Fitting a helical minibinder to a DNA topoisomerase

This site on an ATP-hydrolyzing DNA topoisomerase from Burkholderiales poses a mixed chemical problem. Hydrophobic helix faces lie beside loops bearing aromatic rings, acidic side chains and exposed backbone, so a binder must cover greasy surface without leaving polar groups unpartnered. Ours is a helical minibinder of 69 residues. The structures here are models, and every effect on binding is a prediction drawn from them.

Target sequence: MTQFPDPLHDLTATAVQALTLYCLAEFQSGHASTIRVTAEGASFSVSDNGRGHPIDKTVEGTAYLRFIYTHFDYPFESGRDAPIQLQGIGMSLVNALCSELQLTVKKPDAELRLLFNHGQLTQTTRTAGVFEETGITVSAKIAPHLCGKSVDQERLEAWLVGVLATAPSLSLFFNGRRLQPPSQRAG

Starting binder: DEEEEEREAIVDYLIAALEAQYERIKKSKNSDEALAYLEKIVKFVIKLAKDGGFSEEYIDELEKILKKI

Each candidate changes the binder and is compared with the working design, the best so far, which is initially the starting sequence.

We begin with p.Leu48Met, in the binder's second helix, and the modelled interface deteriorates sharply. Leu48 rests against target Leu8 and Leu97, whereas the methionine version finds no reliable docking position. Both side chains are hydrophobic, so the branched shape of leucine may matter.

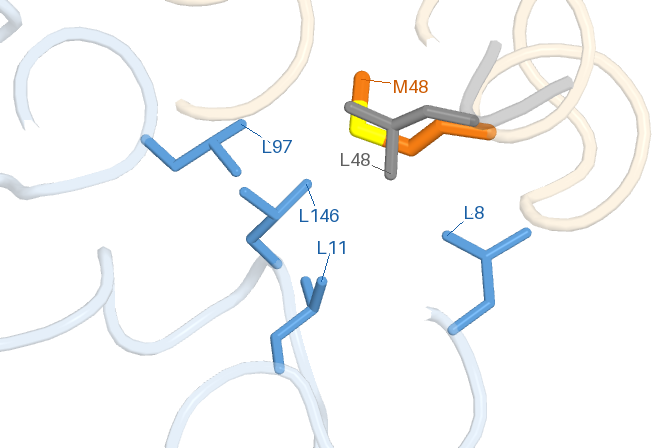
The p.Leu48Met change near target Leu8, Leu11, Leu97 and Leu146, with the old side chain gray, the new one orange and target residues blue. Only one of the repeated predictions is pictured each time, with dashes for its possible hydrogen bonds; the description keeps to bonds found in a majority of the models.

With p.Leu48Tyr, the modelled interface again deteriorates greatly, and placement is again uncertain. A large ring with a hydroxyl plausibly fits poorly among the target's leucines. Leu48 stays.

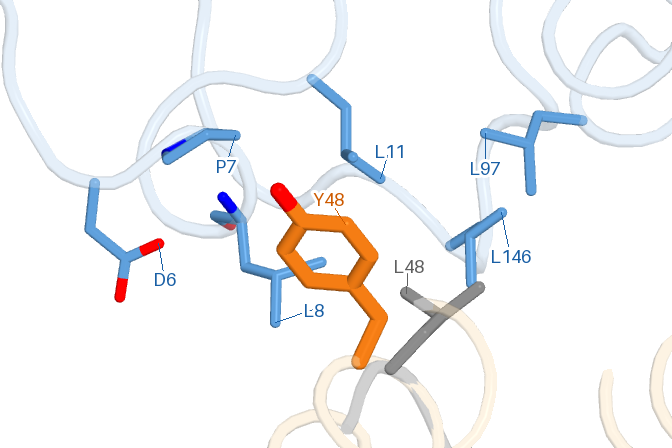
The p.Leu48Tyr variant laid onto the earlier design's pose, near target Leu8, Leu11 and Leu97.

Next, p.Ala17Lys and p.Asn30Phe come together, and the modelled interface improves. In the first helix, Ala17 touches only target Phe72. Lys17 keeps that contact, reaches target Thr70 and hydrogen bonds to its backbone, as suits a long hydrocarbon stem with a polar tip. Binder loop position 30 has no consistent contact before or after. Lysine offers the more visible explanation, but neither change is tested alone. Both enter the working design.

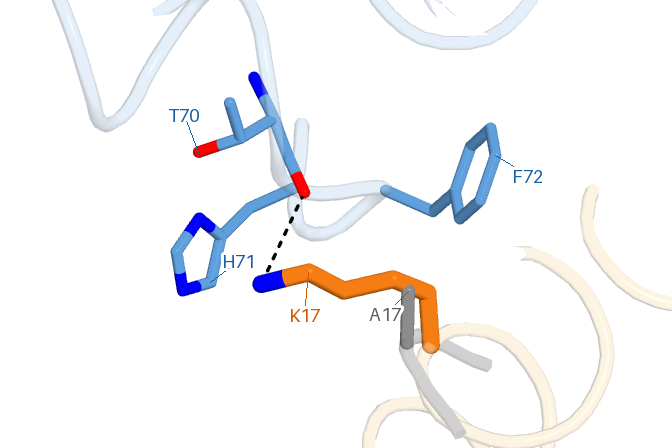
The p.Ala17Lys change beside target Thr70, His71 and Phe72.

The second-helix change p.Lys47Gly also improves the modelled interface. Lys47 forms a salt bridge with target Asp6, while glycine merely grazes target Leu8. Nearby, binder Phe44 gains target Thr14 and binder Leu48 gains target Leu11. Removing the long side chain may let the helix settle better, outweighing the lost charge pair. Gly47 is carried forward.

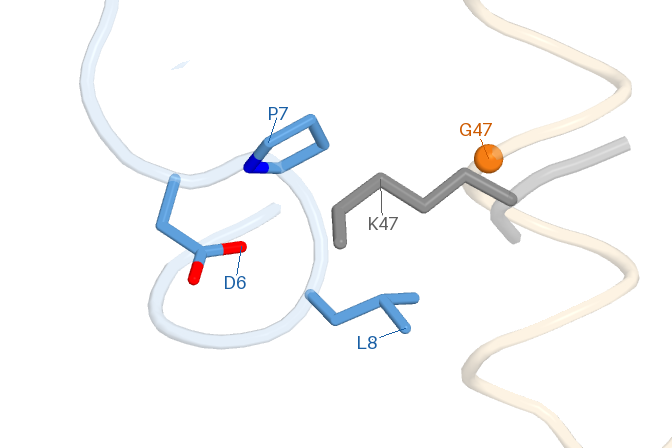
The p.Lys47Gly change near target Asp6, Pro7 and Leu8.

Combining p.Ala9Met with p.Tyr37Phe makes the modelled interface deteriorate severely. Met9, in the first helix, reaches target His118, where alanine had no lasting contact. Tyr37, in the second, lies against target Phe72, Tyr74 and Leu86 and hydrogen bonds to the backbone of target Ile89. Phenylalanine loses that bond and the Tyr74 contact. The hydroxyl is a suspect, though this pair cannot assign blame.

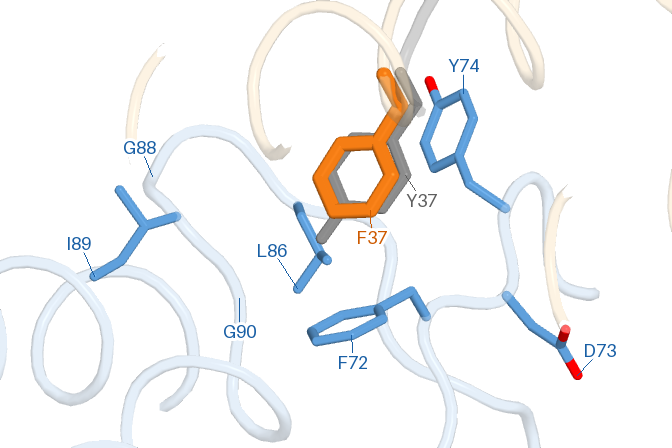
The p.Tyr37Phe change among target Phe72, Tyr74, Leu86 and Ile89.

When p.Tyr37Phe accompanies p.Ile41Gln, the modelled interface deteriorates. Phe37 touches target Tyr74, Leu86 and Ile89 but lacks the hydrogen bond. One helical turn along, Ile41 normally nestles among target Phe72, Ile89 and Leu93. Gln41 keeps Leu93 and bonds to the Ile89 backbone itself, but both binder positions let go of Phe72.

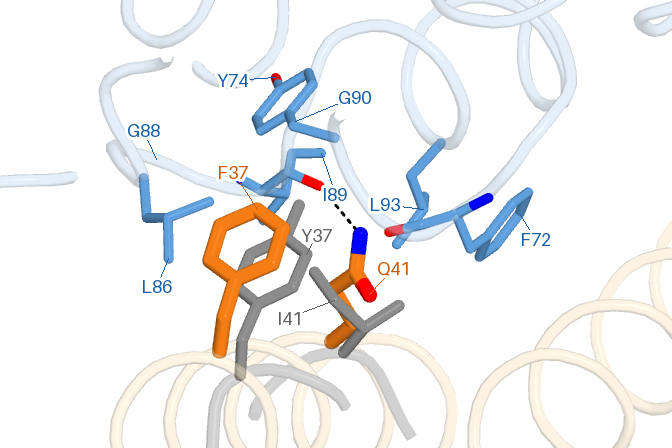
The p.Tyr37Phe and p.Ile41Gln changes near target Phe72, Tyr74, Ile89 and Leu93.

Another candidate pairs p.Ala34Leu with p.Gly52Lys, both in the second helix; the modelled interface deteriorates. Ala34 only brushes target Tyr74, while Leu34 meets target Asp73 and Phe76. Lys52, unlike glycine, touches target Leu146 and hydrogen bonds to its backbone. These added contacts do not explain the decline.

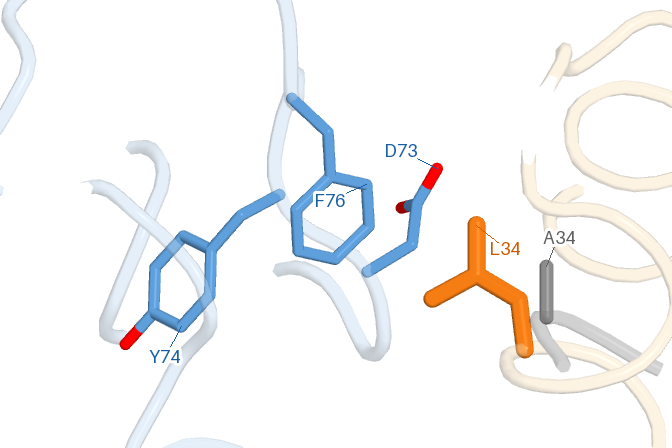
The p.Ala34Leu change near target Asp73, Tyr74 and Phe76.

On its own, p.Tyr37Phe causes a large deterioration of the modelled interface. The ring leaves its former partners for target Phe76 and Gln85, and the bond to the target Ile89 backbone disappears. That bond is missing from every Phe37 variant, suggesting that the hydroxyl anchors the ring. The earlier pairing with Gln41 suffers less, perhaps because glutamine supplies a substitute bond.

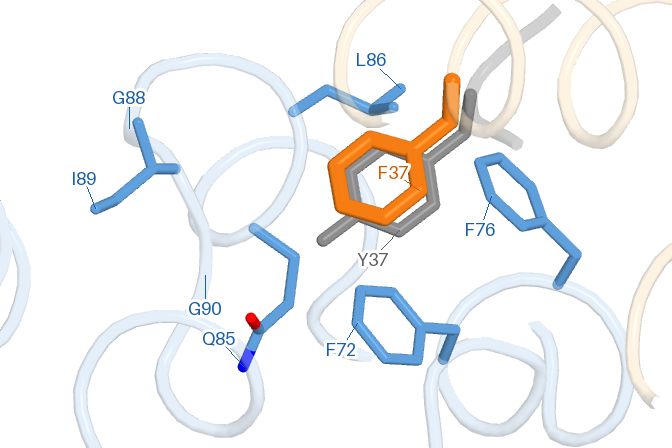
The p.Tyr37Phe change near target Phe72, Phe76, Gln85 and Ile89.

Taken alone, p.Ile41Gln makes the modelled interface deteriorate. Glutamine only skims target Phe72, Gly88 and Leu93, and binder Tyr37 loses both its Phe72 contact and its bond to Ile89. Isoleucine probably fills a hydrophobic space and supports the neighbouring tyrosine in a way a flexible amide cannot.

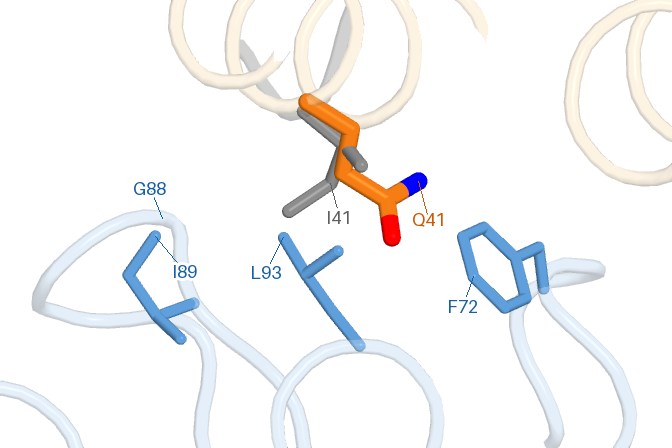
The p.Ile41Gln change among target Phe72, Gly88, Ile89 and Leu93.

Put p.Ala34Leu together with p.Ile41Gln, and the modelled interface deteriorates steeply. Leu34 finds no stable partner. Gln41 touches target Leu93 and bonds to the target Ile89 backbone, but neither it nor binder Tyr37 retains target Phe72. A new hydrogen bond apparently does not repay the lost hydrophobic cover.

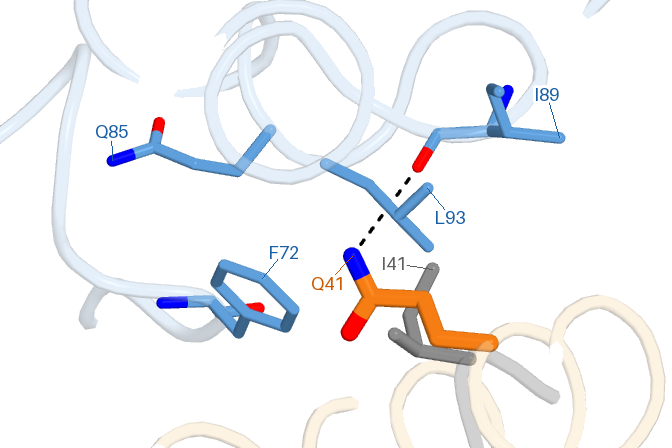
The p.Ile41Gln change near target Phe72, Gln85, Ile89 and Leu93.

In the first helix, p.Gln21Gly leaves the modelled interface essentially unchanged. Gln21 lies against target Phe72 and Asp73 and bonds to the Phe72 backbone, whereas glycine hardly reaches Asp73. Binder Arg24 and Ile25 gain contact with Asp73, which may compensate. The working design keeps Gln21.

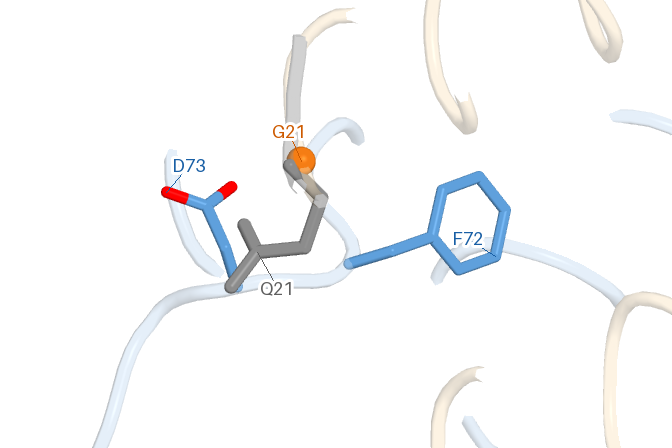
The p.Gln21Gly change beside target Phe72 and Asp73.

For p.Ala34Leu by itself, the modelled interface deteriorates. Leucine again trades a faint contact with target Tyr74 for Asp73 and Phe76. All the Leu34 variants fall behind, whether or not the leucine touches the target, so extra bulk may disturb the fit beside this loop.

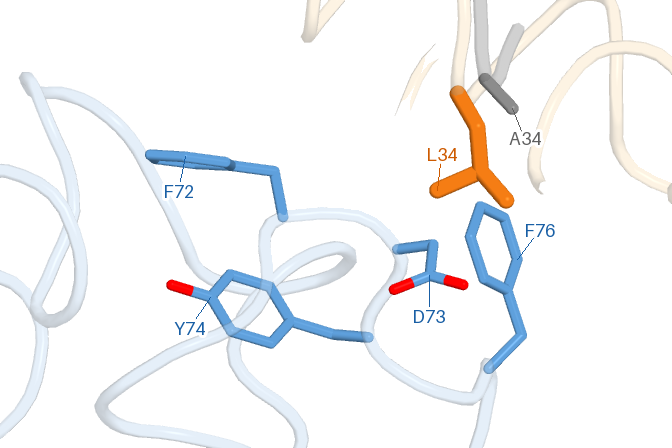
The p.Ala34Leu change near target Phe72, Asp73, Tyr74 and Phe76.

At the adjacent position, p.Glu33Phe brings a marked deterioration of the modelled interface. Glu33 leans on target Tyr74, but phenylalanine meets target Phe76 instead. Binder Tyr37 loses target Leu86, and binder Ile41 loses target Phe72. The new ring seems to unsettle packing further along the helix.

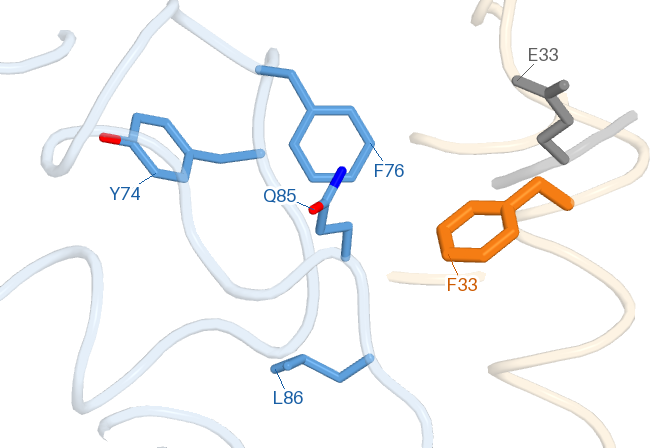
The p.Glu33Phe change near target Tyr74, Phe76, Gln85 and Leu86.

Near the binder's amino terminus, p.Glu2Ile makes the modelled interface deteriorate. Glu2 scarcely touches target His145, and isoleucine has no regular partner. Binder Tyr37 also loses target Phe72, far away. The local contacts offer little explanation, although glutamate generally suits the exposed start of a helix.

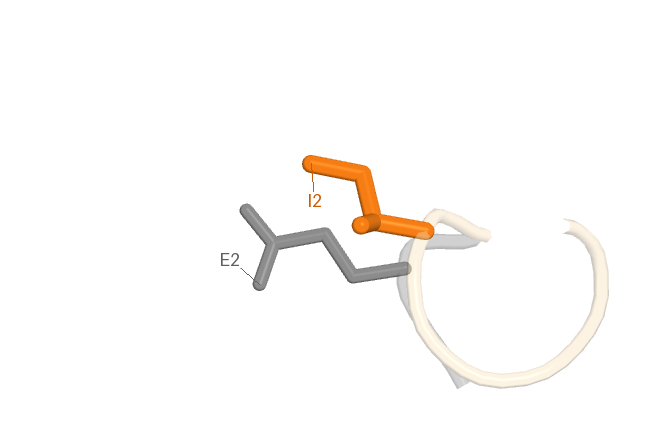
The p.Glu2Ile change, with no target residue close enough to be drawn.

With p.Glu6Pro and p.Arg24Glu, both in the first helix, the modelled interface deteriorates drastically. Binder Glu6 normally hydrogen bonds to target His118 and His145, and binder Arg24 forms salt bridges with target Glu60 and Asp73. The variant has no trustworthy bound arrangement. Proline cannot supply those bonds and may distort the helix, while Glu24 would face like charges. Either could be responsible.

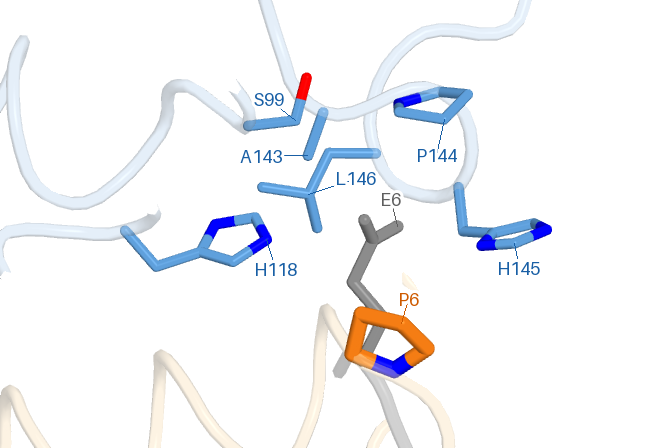
The p.Glu6Pro change laid onto the earlier design's pose, near target His118, Pro144 and His145.

The best design overall carries p.Ala17Lys, p.Asn30Phe and p.Lys47Gly. Its modelled interface is greatly improved over the start and is predicted with confidence.

Final binder: DEEEEEREAIVDYLIAKLEAQYERIKKSKFSDEALAYLEKIVKFVIGLAKDGGFSEEYIDELEKILKKI

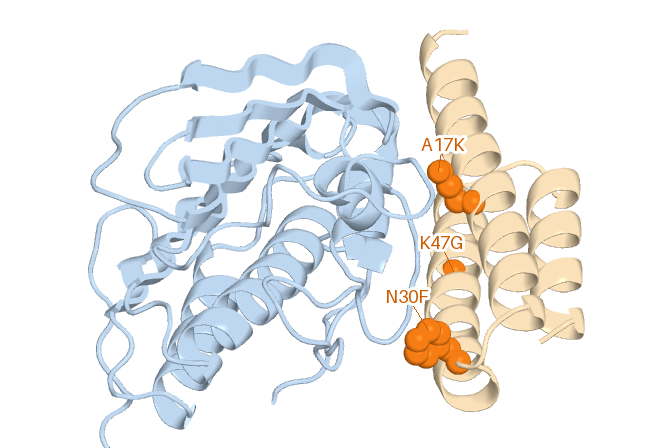
The whole final complex, with the target pale blue, the binder pale orange and side chains that differ from the start as orange spheres.

For this target, the predictions favor a hydrophobic centre with well-placed polar groups around it. On the binder's second helix, that means Tyr37 with its hydroxyl at the target Ile89 backbone, branched Ile41 against target Phe72, Ile89 and Leu93, and Leu48 against target Leu8 and Leu11. Small residues are preferred at binder positions 34 and 47. Binder Ile10, Tyr13, Leu14, Leu18, Phe44 and Phe54 add hydrophobic cover, though none is varied here.

On the first helix, the favored design sets Lys17 by the target Thr70 backbone, Glu6 by the target histidines and Arg24 by the target acids, each supported only by paired changes. Binder position 21 tolerates glycine. The predictions argue against methionine or tyrosine at binder position 48, phenylalanine at 33 or 37, leucine at 34, glutamine at 41, isoleucine at 2, and proline at 6 combined with glutamate at 24.